Student: The starting design is an 83-residue minibinder: MTPEEIYHLLRISEKLKRGEELTEEDFRVIEKWLEDMANGGTVQDYPDVVTPEELSELNPLYYYAFVYNFLQERLGRRRRRRR

Its target is a glycosyltransferase from Alcaligenaceae, possibly just one domain: MKPLRILHAEAATGFGGQENRIFKEMCAMRDHGHYLEAVCQPHAKLTRHLREAGFQVHTVLMDGPRSYVRGVIQVRRILKEGSFDVLNTHSRRDTMLAGVAARLAGTPLIVRTRHLAIKPGSLLSYTGVPHCVTTVSEHVRQLLLQRGAAPERVATVYSPIP

Folding the sequences together gives this model.
Amino acid sequence: MKPLRILHAEAATGFGGQENRIFKEMCAMRDHGHYLEAVCQPHAKLTRHLREAGFQVHTVLMDGPRSYVRGVIQVRRILKEGSFDVLNTHSRRDTMLAGVAARLAGTPLIVRTRHLAIKPGSLLSYTGVPHCVTTVSEHVRQLLLQRGAAPERVATVYSPIP
Amino acid sequence: MTPEEIYHLLRISEKLKRGEELTEEDFRVIEKWLEDMANGGTVQDYPDVVTPEELSELNPLYYYAFVYNFLQERLGRRRRRRR
Repeated sequence: MKPLRILHAEAATGFGGQENRIFKEMCAMRDHGHYLEAVCQPHAKLTRHLREAGFQVHTVLMDGPRSYVRGVIQVRRILKEGSFDVLNTHSRRDTMLAGVAARLAGTPLIVRTRHLAIKPGSLLSYTGVPHCVTTVSEHVRQLLLQRGAAPERVATVYSPIP
Repeated sequence: MTPEEIYHLLRISEKLKRGEELTEEDFRVIEKWLEDMANGGTVQDYPDVVTPEELSELNPLYYYAFVYNFLQERLGRRRRRRR
């Protein structure tokens, strides 16, 4: 299998279950031979944790309309210069910023990971911008299918968190 | 999936960590696993045969296989687009 070049985008600034899962996933994927970087907000706790673990983390402001425009430009540049195969986003906000940047950059694959096991809202951030979605439960996957998502574009990936 | 096939996946994970190439038999087991997952199976459905730590090792392999297969589909779509 060929190694992947993966950029993770995370708009949240706290460090809860979602951010800890992102951290652990990035470490595990690196251990399997993949190359990973992240784009996070400069004041995000995840930024520090990832840097301490040896990852390159780009800082981009993602809150507010001016930050949105500038952030799209910055992330597009990061994606093109790093020749990433995959952008992995983790919320609506980072999907609508970094995912748009990835479409403009021509990034081959955009994956959104749905960490919450609640009914999804708008499909634009699940089927419009991303190419495929991972979900934490089959129930959530079925909700997306009922909303019109193509079955082959949504995979349930349970993440055991010891 | 059988317990033996699950242990085979764990060996594949160790091979990838070491940078070793996968055999045709390794790919066959991965393909069976992806089919099982597409039919509603999950890594967490195997708690009797693996520890939580071993289960966490399989998540990167599943993620990789899903993403890689989808990338191959998109590359195939480019070819079918007729130059």

How do they fit together?

Tutor: All structures and binding outcomes here are computed, not measured. The binder's third helix lays Tyr63, Tyr64, Phe66, Val67 and Phe70 across a largely hydrophobic target surface that includes Leu4, Met29, Leu109 and Cys132. Its first two helices reach the target's His32 and Met1.

Student: The binder's Phe27 rests on target Met1, and its Phe70 on target Leu109, Cys132 and Arg153. With Phe27 to Tyr and Phe70 to Asn, would it lose grip?

Tutor: No, its predicted grip tightens greatly, and this mutant becomes the baseline for further mutations. Tyr27 adds a hydrogen bond to the target's Met1 backbone. Asn70 still touches target Leu109 and Cys132, and hydrogen-bonds to Arg153 and the Glu152 backbone. Binder Glu73 also gains a salt bridge with that arginine. A smaller residue at 70 may suit this charged edge, but either mutation could be responsible.

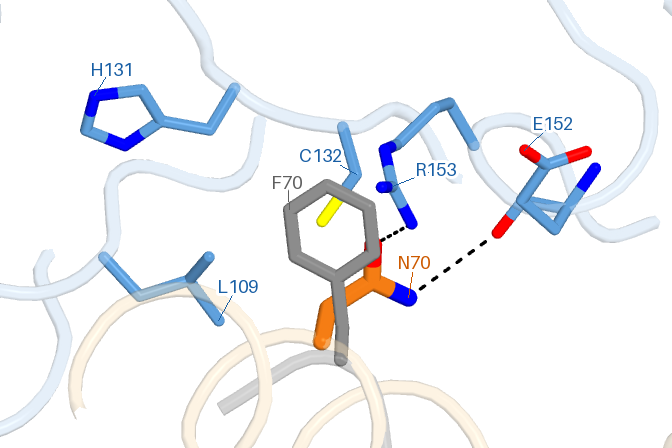
Phe70 to Asn, with the old side chain gray, the new one orange, and target residues including Leu109, Glu152 and Arg153 blue. In every panel, a dashed line is a polar contact in that particular model; the description keeps to bonds found in a majority of the models.

Student: Binder Ala38 grazes target Arg141 and Pro151. Binder Tyr64 nestles against target Met1, Leu4 and His34 and hydrogen-bonds to the Lys2 backbone. Are Ala38 to Val and Tyr64 to Pro likely to reinforce the interaction?

Tutor: No, it is predicted to be severely undermined, so the baseline stands. No reliable pose emerges. Proline probably disrupts the main binding helix while removing a well-packed ring, though the valine may contribute.

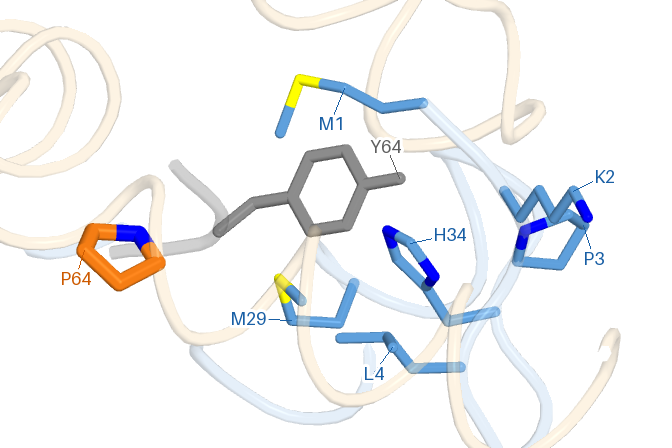
Tyr64 to Pro, laid onto the baseline's pose, near target Met1, Lys2, Leu4 and His34.

Student: Binder Ser13 hydrogen-bonds to target His32, and binder Arg78 brushes target Gly106. Would a mutant with Ser13 to Gln and Arg78 to Ser beat the baseline?

Tutor: Probably not; it is predicted to fall short. Gln13 leans on target His32 without the hydrogen bond, and Ser78 makes no lasting contact. Either loss might matter.

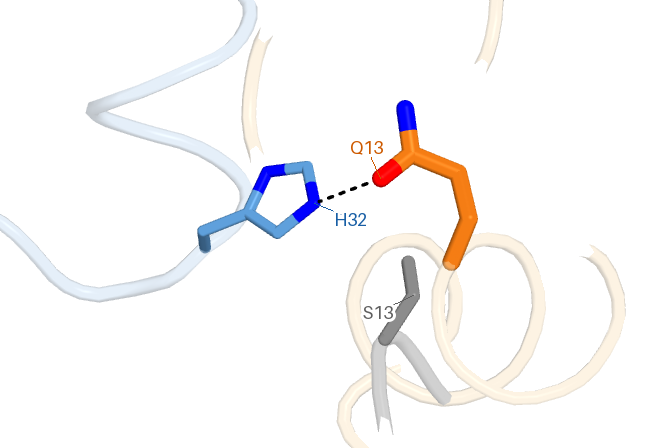
Ser13 to Gln beside target His32.

Student: From those same contacts, does Ser13 to Gln with Arg78 to Gln tighten or loosen the modelled complex?

Tutor: It loosens the modelled complex, so this pair is dropped too. Gln13 now hydrogen-bonds to target His32, but binder Lys17 loses its contact there, and Gln78 finds no steady partner. A missing bond at 13 therefore cannot explain both results. Glutamine's bulk or the removal of Arg78 could.

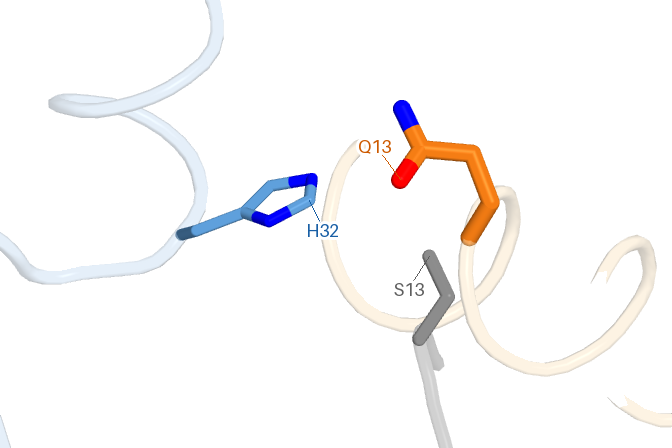
Ser13 to Gln in this mutant, with target His32.

Student: Binder Gln44 lies against target Tyr158, and binder Pro60 against target Ala28 and His32. Would you expect Gln44 to Ile and Pro60 to Ile to help engagement?

Tutor: Yes, they are predicted to help greatly, and both enter the baseline. Ile60 keeps proline's partners and adds target Pro160, while Ile44 only skims target Tyr158. Binder Glu57 replaces Ser13 in hydrogen-bonding to target His32. Isoleucine at 60 plausibly fills more space and suits a helix better, though its effect isn't isolated.

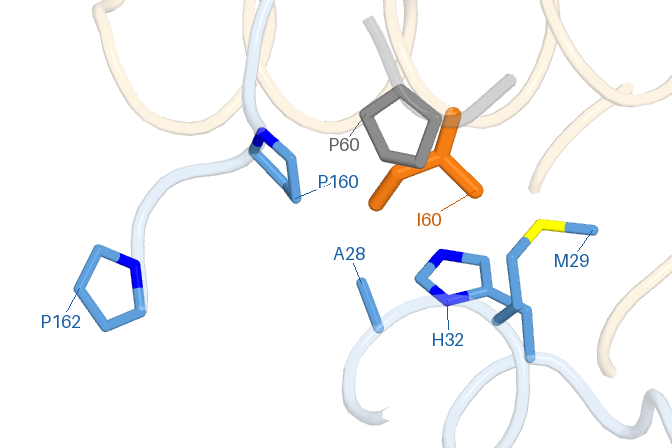
Pro60 to Ile among target Ala28, Met29, His32 and Pro160.

Student: Binder Lys17 touches target His32, and binder Val67 touches target Leu4 and Val86. Is Lys17 to Arg with Val67 to Leu an upgrade or a downgrade?

Tutor: Neither; it is a predicted sideways move and isn't kept. Arg17 adds a hydrogen bond to target His32, and Leu67 meets target Leu4, Leu109 and Val111. Binder Arg78, however, loses the baseline's bonds to the target backbone at Gly106 and Thr107. Gains and losses may cancel.

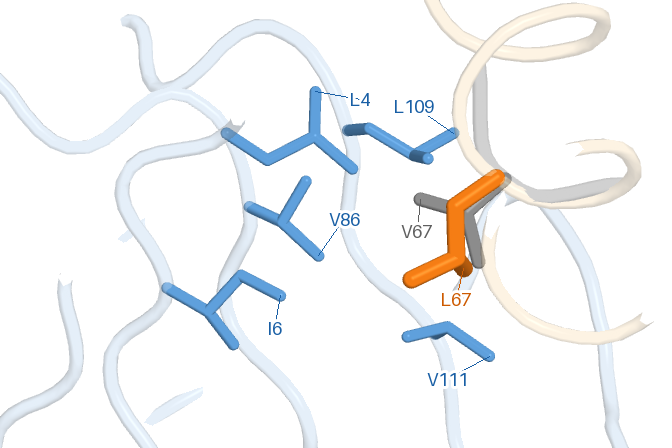
Val67 to Leu among target Leu4, Val86, Leu109 and Val111.

Student: Binder Ile60 sits against target Ala28, His32 and Pro160, and binder Val67 against target Leu4 and Val86. Would Ile60 to Leu with Val67 to Asp cost grip?

Tutor: Yes, predicted grip loosens drastically, and the mutant is discarded. Its placement is too uncertain to give contacts. Burying aspartate's charge among hydrocarbon side chains is the likeliest cause, though leucine at 60 isn't cleared.

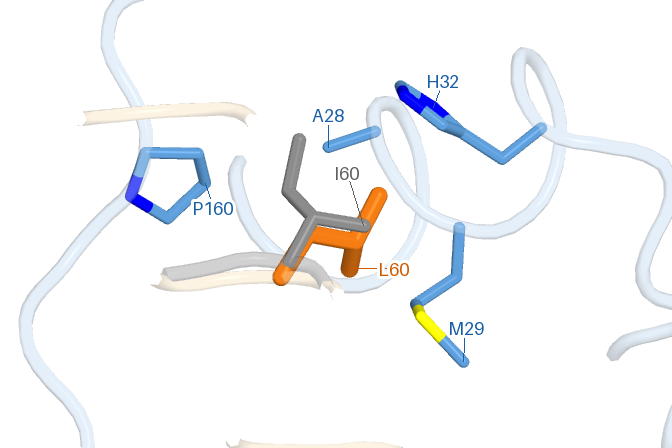
Ile60 to Leu, laid onto the baseline's pose, near target Ala28, His32 and Pro160.

Student: Binder Tyr63 covers target Met29, Thr134 and Val157 and hydrogen-bonds to Asn88. Binder Leu71 meets target Asp85, Pro108 and Leu109. Are Tyr63 to Leu and Leu71 to Thr likely to reinforce binding?

Tutor: No, predicted binding is left about as is, and so the baseline stays. Leu63 contacts target Glu25, Met29 and Val157 without the hydrogen bond, and Thr71 hardly reaches its neighbours. The contacts don't explain why this costs so little.

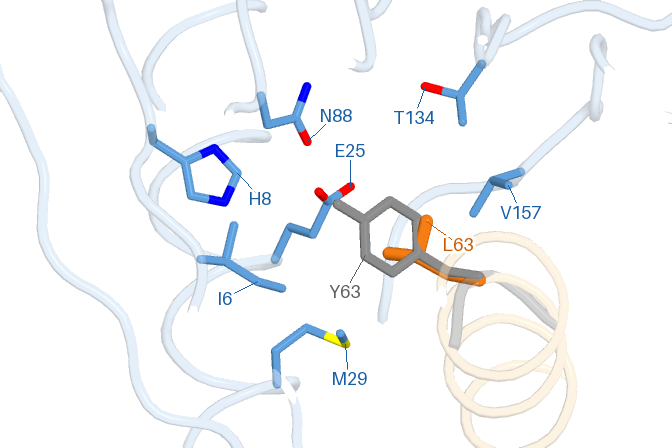
Tyr63 to Leu near target Glu25, Met29, Asn88 and Val157.

Student: Take that same Leu71, and binder Glu73, which forms the salt bridge with target Arg153. Would Leu71 to Ile with Glu73 to Trp beat the baseline?

Tutor: Probably not; they are predicted to be even. Ile71 retains only target Leu109, and Trp73 lies against target Arg153. Ring packing on arginine may substitute for the salt bridge.

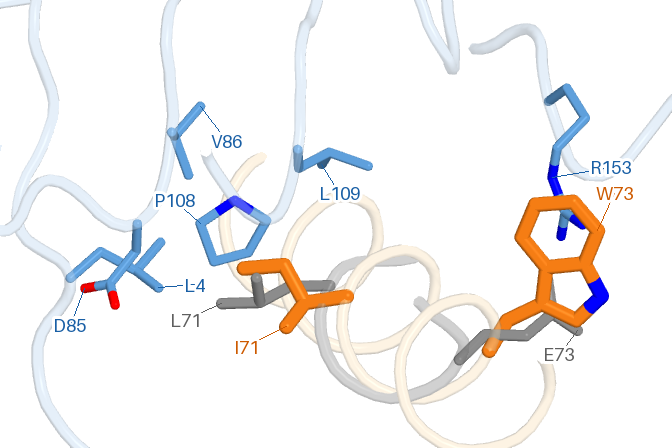
Leu71 to Ile and Glu73 to Trp, with target Asp85, Pro108, Leu109 and Arg153.

Student: Binder Leu16 touches target Met1. Does Leu16 to Tyr, with the salt-bridging Glu73 to Asp, tighten or loosen the complex?

Tutor: It loosens the modelled complex, so neither is kept. Asp73 preserves the bridge, while Tyr16 turns to target His32 and His34, hydrogen-bonding to the latter. Binder Leu22 and Tyr27 also stop packing against target Met1. Uncovering that methionine may be the cost, though the shorter acid could contribute.

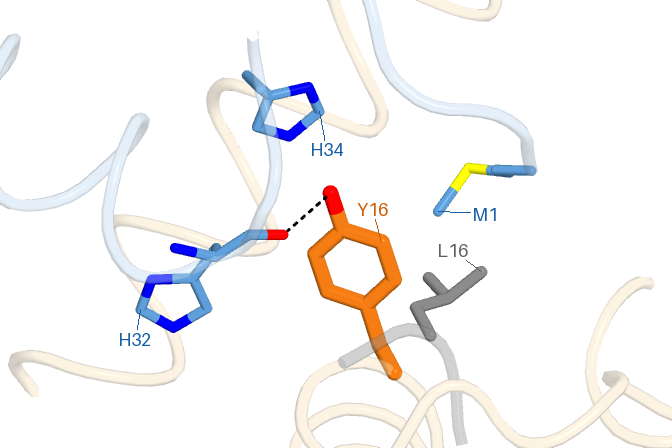
Leu16 to Tyr near target Met1, His32 and His34.

Student: Binder Lys17 rests on target His32, and binder Arg74 hydrogen-bonds to target His131 and the Pro108 backbone. Should Lys17 to Leu and Arg74 to Tyr help engagement?

Tutor: No, predicted engagement seems unaffected. Leu17 still touches target His32, and Tyr74 lies against target Leu109, His131 and Arg153. Packing perhaps offsets the lost hydrogen bonds.

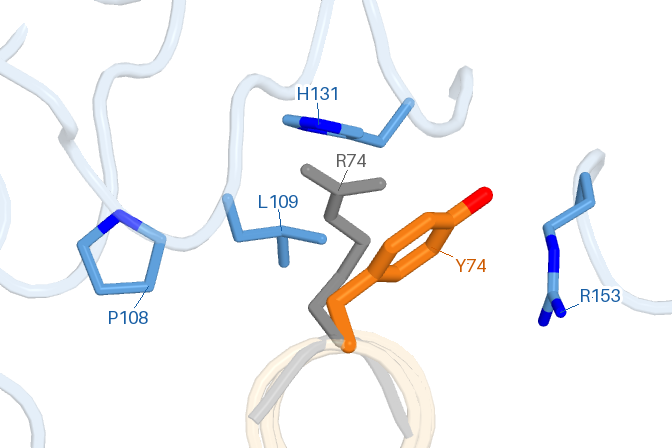
Arg74 to Tyr among target Pro108, Leu109, His131 and Arg153.

Student: Binder Tyr64 hydrogen-bonds to the target backbone at Met1 and Lys2, and binder Asn70 to target Arg153. Is Tyr64 to Phe with Asn70 to Leu an upgrade or a downgrade?

Tutor: Neither, by prediction. Those bonds vanish, but Phe64 still fits against target Met1, Leu4 and His34, and Leu70 against target Leu109, Cys132 and Arg153. Shape may matter more than hydrogen bonding at both positions.

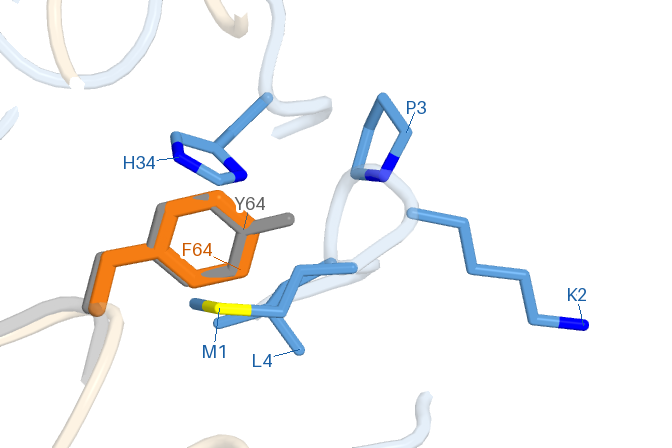
Tyr64 to Phe beside target Met1, Lys2, Leu4 and His34.

Student: Binder Asp36 has no stable target contact, while binder Ser56 touches target Ile161 and hydrogen-bonds to its backbone. Would Asp36 to Ala with Ser56 to Asn lose grip?

Tutor: No, computed grip stays about the same. Ala36 remains out of contact, and Asn56 keeps the bond. It also reaches target Pro160 as binder Ile60 lets go of it, perhaps an even trade.

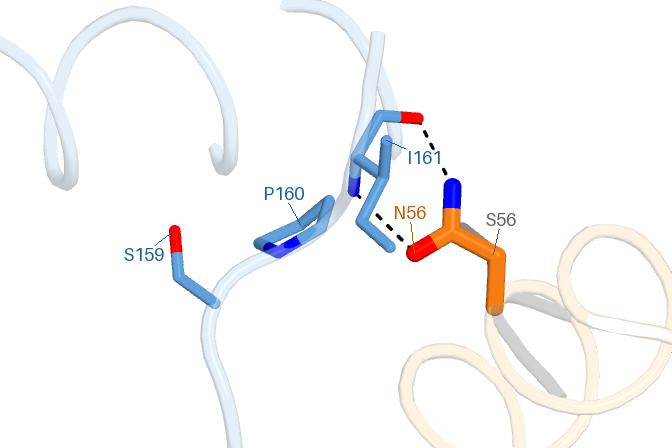
Ser56 to Asn beside target Ser159, Pro160 and Ile161.

Student: Binder Glu53 just reaches target Ile161, and binder Arg74 still bonds to target Pro108 and His131. Would Glu53 to Met with Arg74 to Tyr beat the baseline?

Tutor: Probably not; the prediction has them level. Met53 settles against target Ile161, and Tyr74 again swaps hydrogen bonds for packing. The added contact may be too peripheral to matter.

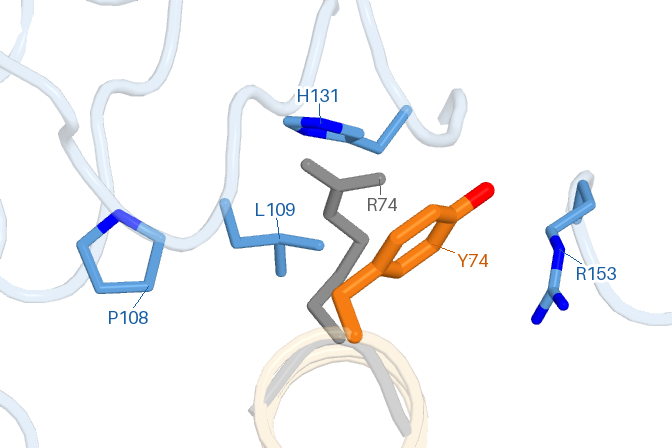
Arg74 to Tyr in this mutant, with target Pro108, Leu109, His131 and Arg153.

Student: Binder Leu22 touches target Met1, and binder Phe66 spans target Cys132, Thr134 and Arg153 through Ala155. Do Leu22 to Met and Phe66 to Tyr tighten or loosen the complex?

Tutor: Neither; modelled binding is essentially unchanged. Met22 keeps the contact, and Tyr66 adds hydrogen bonds to the target backbone at Val133, Arg153 and Val154. These may only repay the cost of taking the hydroxyl out of water.

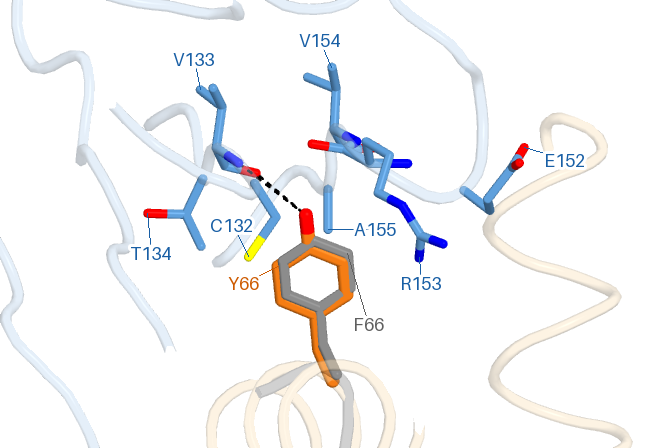
Phe66 to Tyr among target Cys132, Val133, Arg153 and Val154.

Student: Which design comes out best?

Tutor: The one carrying Phe27 to Tyr, Gln44 to Ile, Pro60 to Ile and Phe70 to Asn. None of the neutral mutants is carried forward. It has a confidently modelled interface and is predicted to bind far better than the start: MTPEEIYHLLRISEKLKRGEELTEEDYRVIEKWLEDMANGGTVIDYPDVVTPEELSELNILYYYAFVYNNLQERLGRRRRRRR

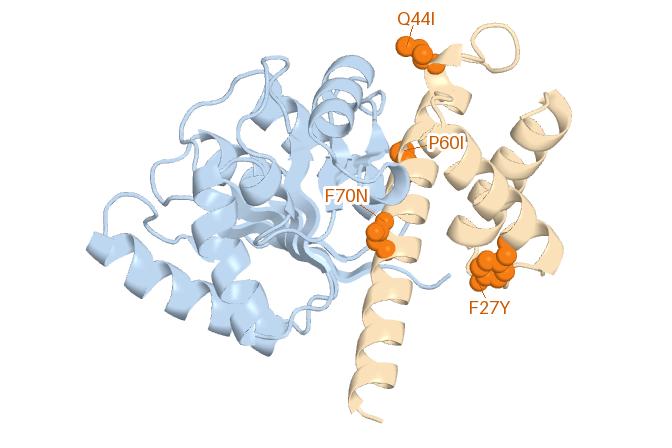
The final complex, with the target pale blue, the binder pale orange, and side chains that differ from the start as orange spheres.

Student: So what does this target want from a binder?

Tutor: The predictions favor an intact helix with a hydrophobic face: isoleucine at binder position 60, aromatic rings at 64 and 66, and valine or leucine at 67. Position 70 appears to suit asparagine or leucine, both smaller than the original ring. They also favor keeping the binder's Leu16, Leu22 and Tyr27 around target Met1, although methionine serves at 22. Binder positions 17, 63, 71 and 74 tolerate some variety, and extra hydrogen bonds don't reliably help.

Because the mutations come in pairs, the warnings are inferences: avoid proline at 64, a charge at 67, tyrosine at 16, and enlarging Ser13 while giving up Arg78.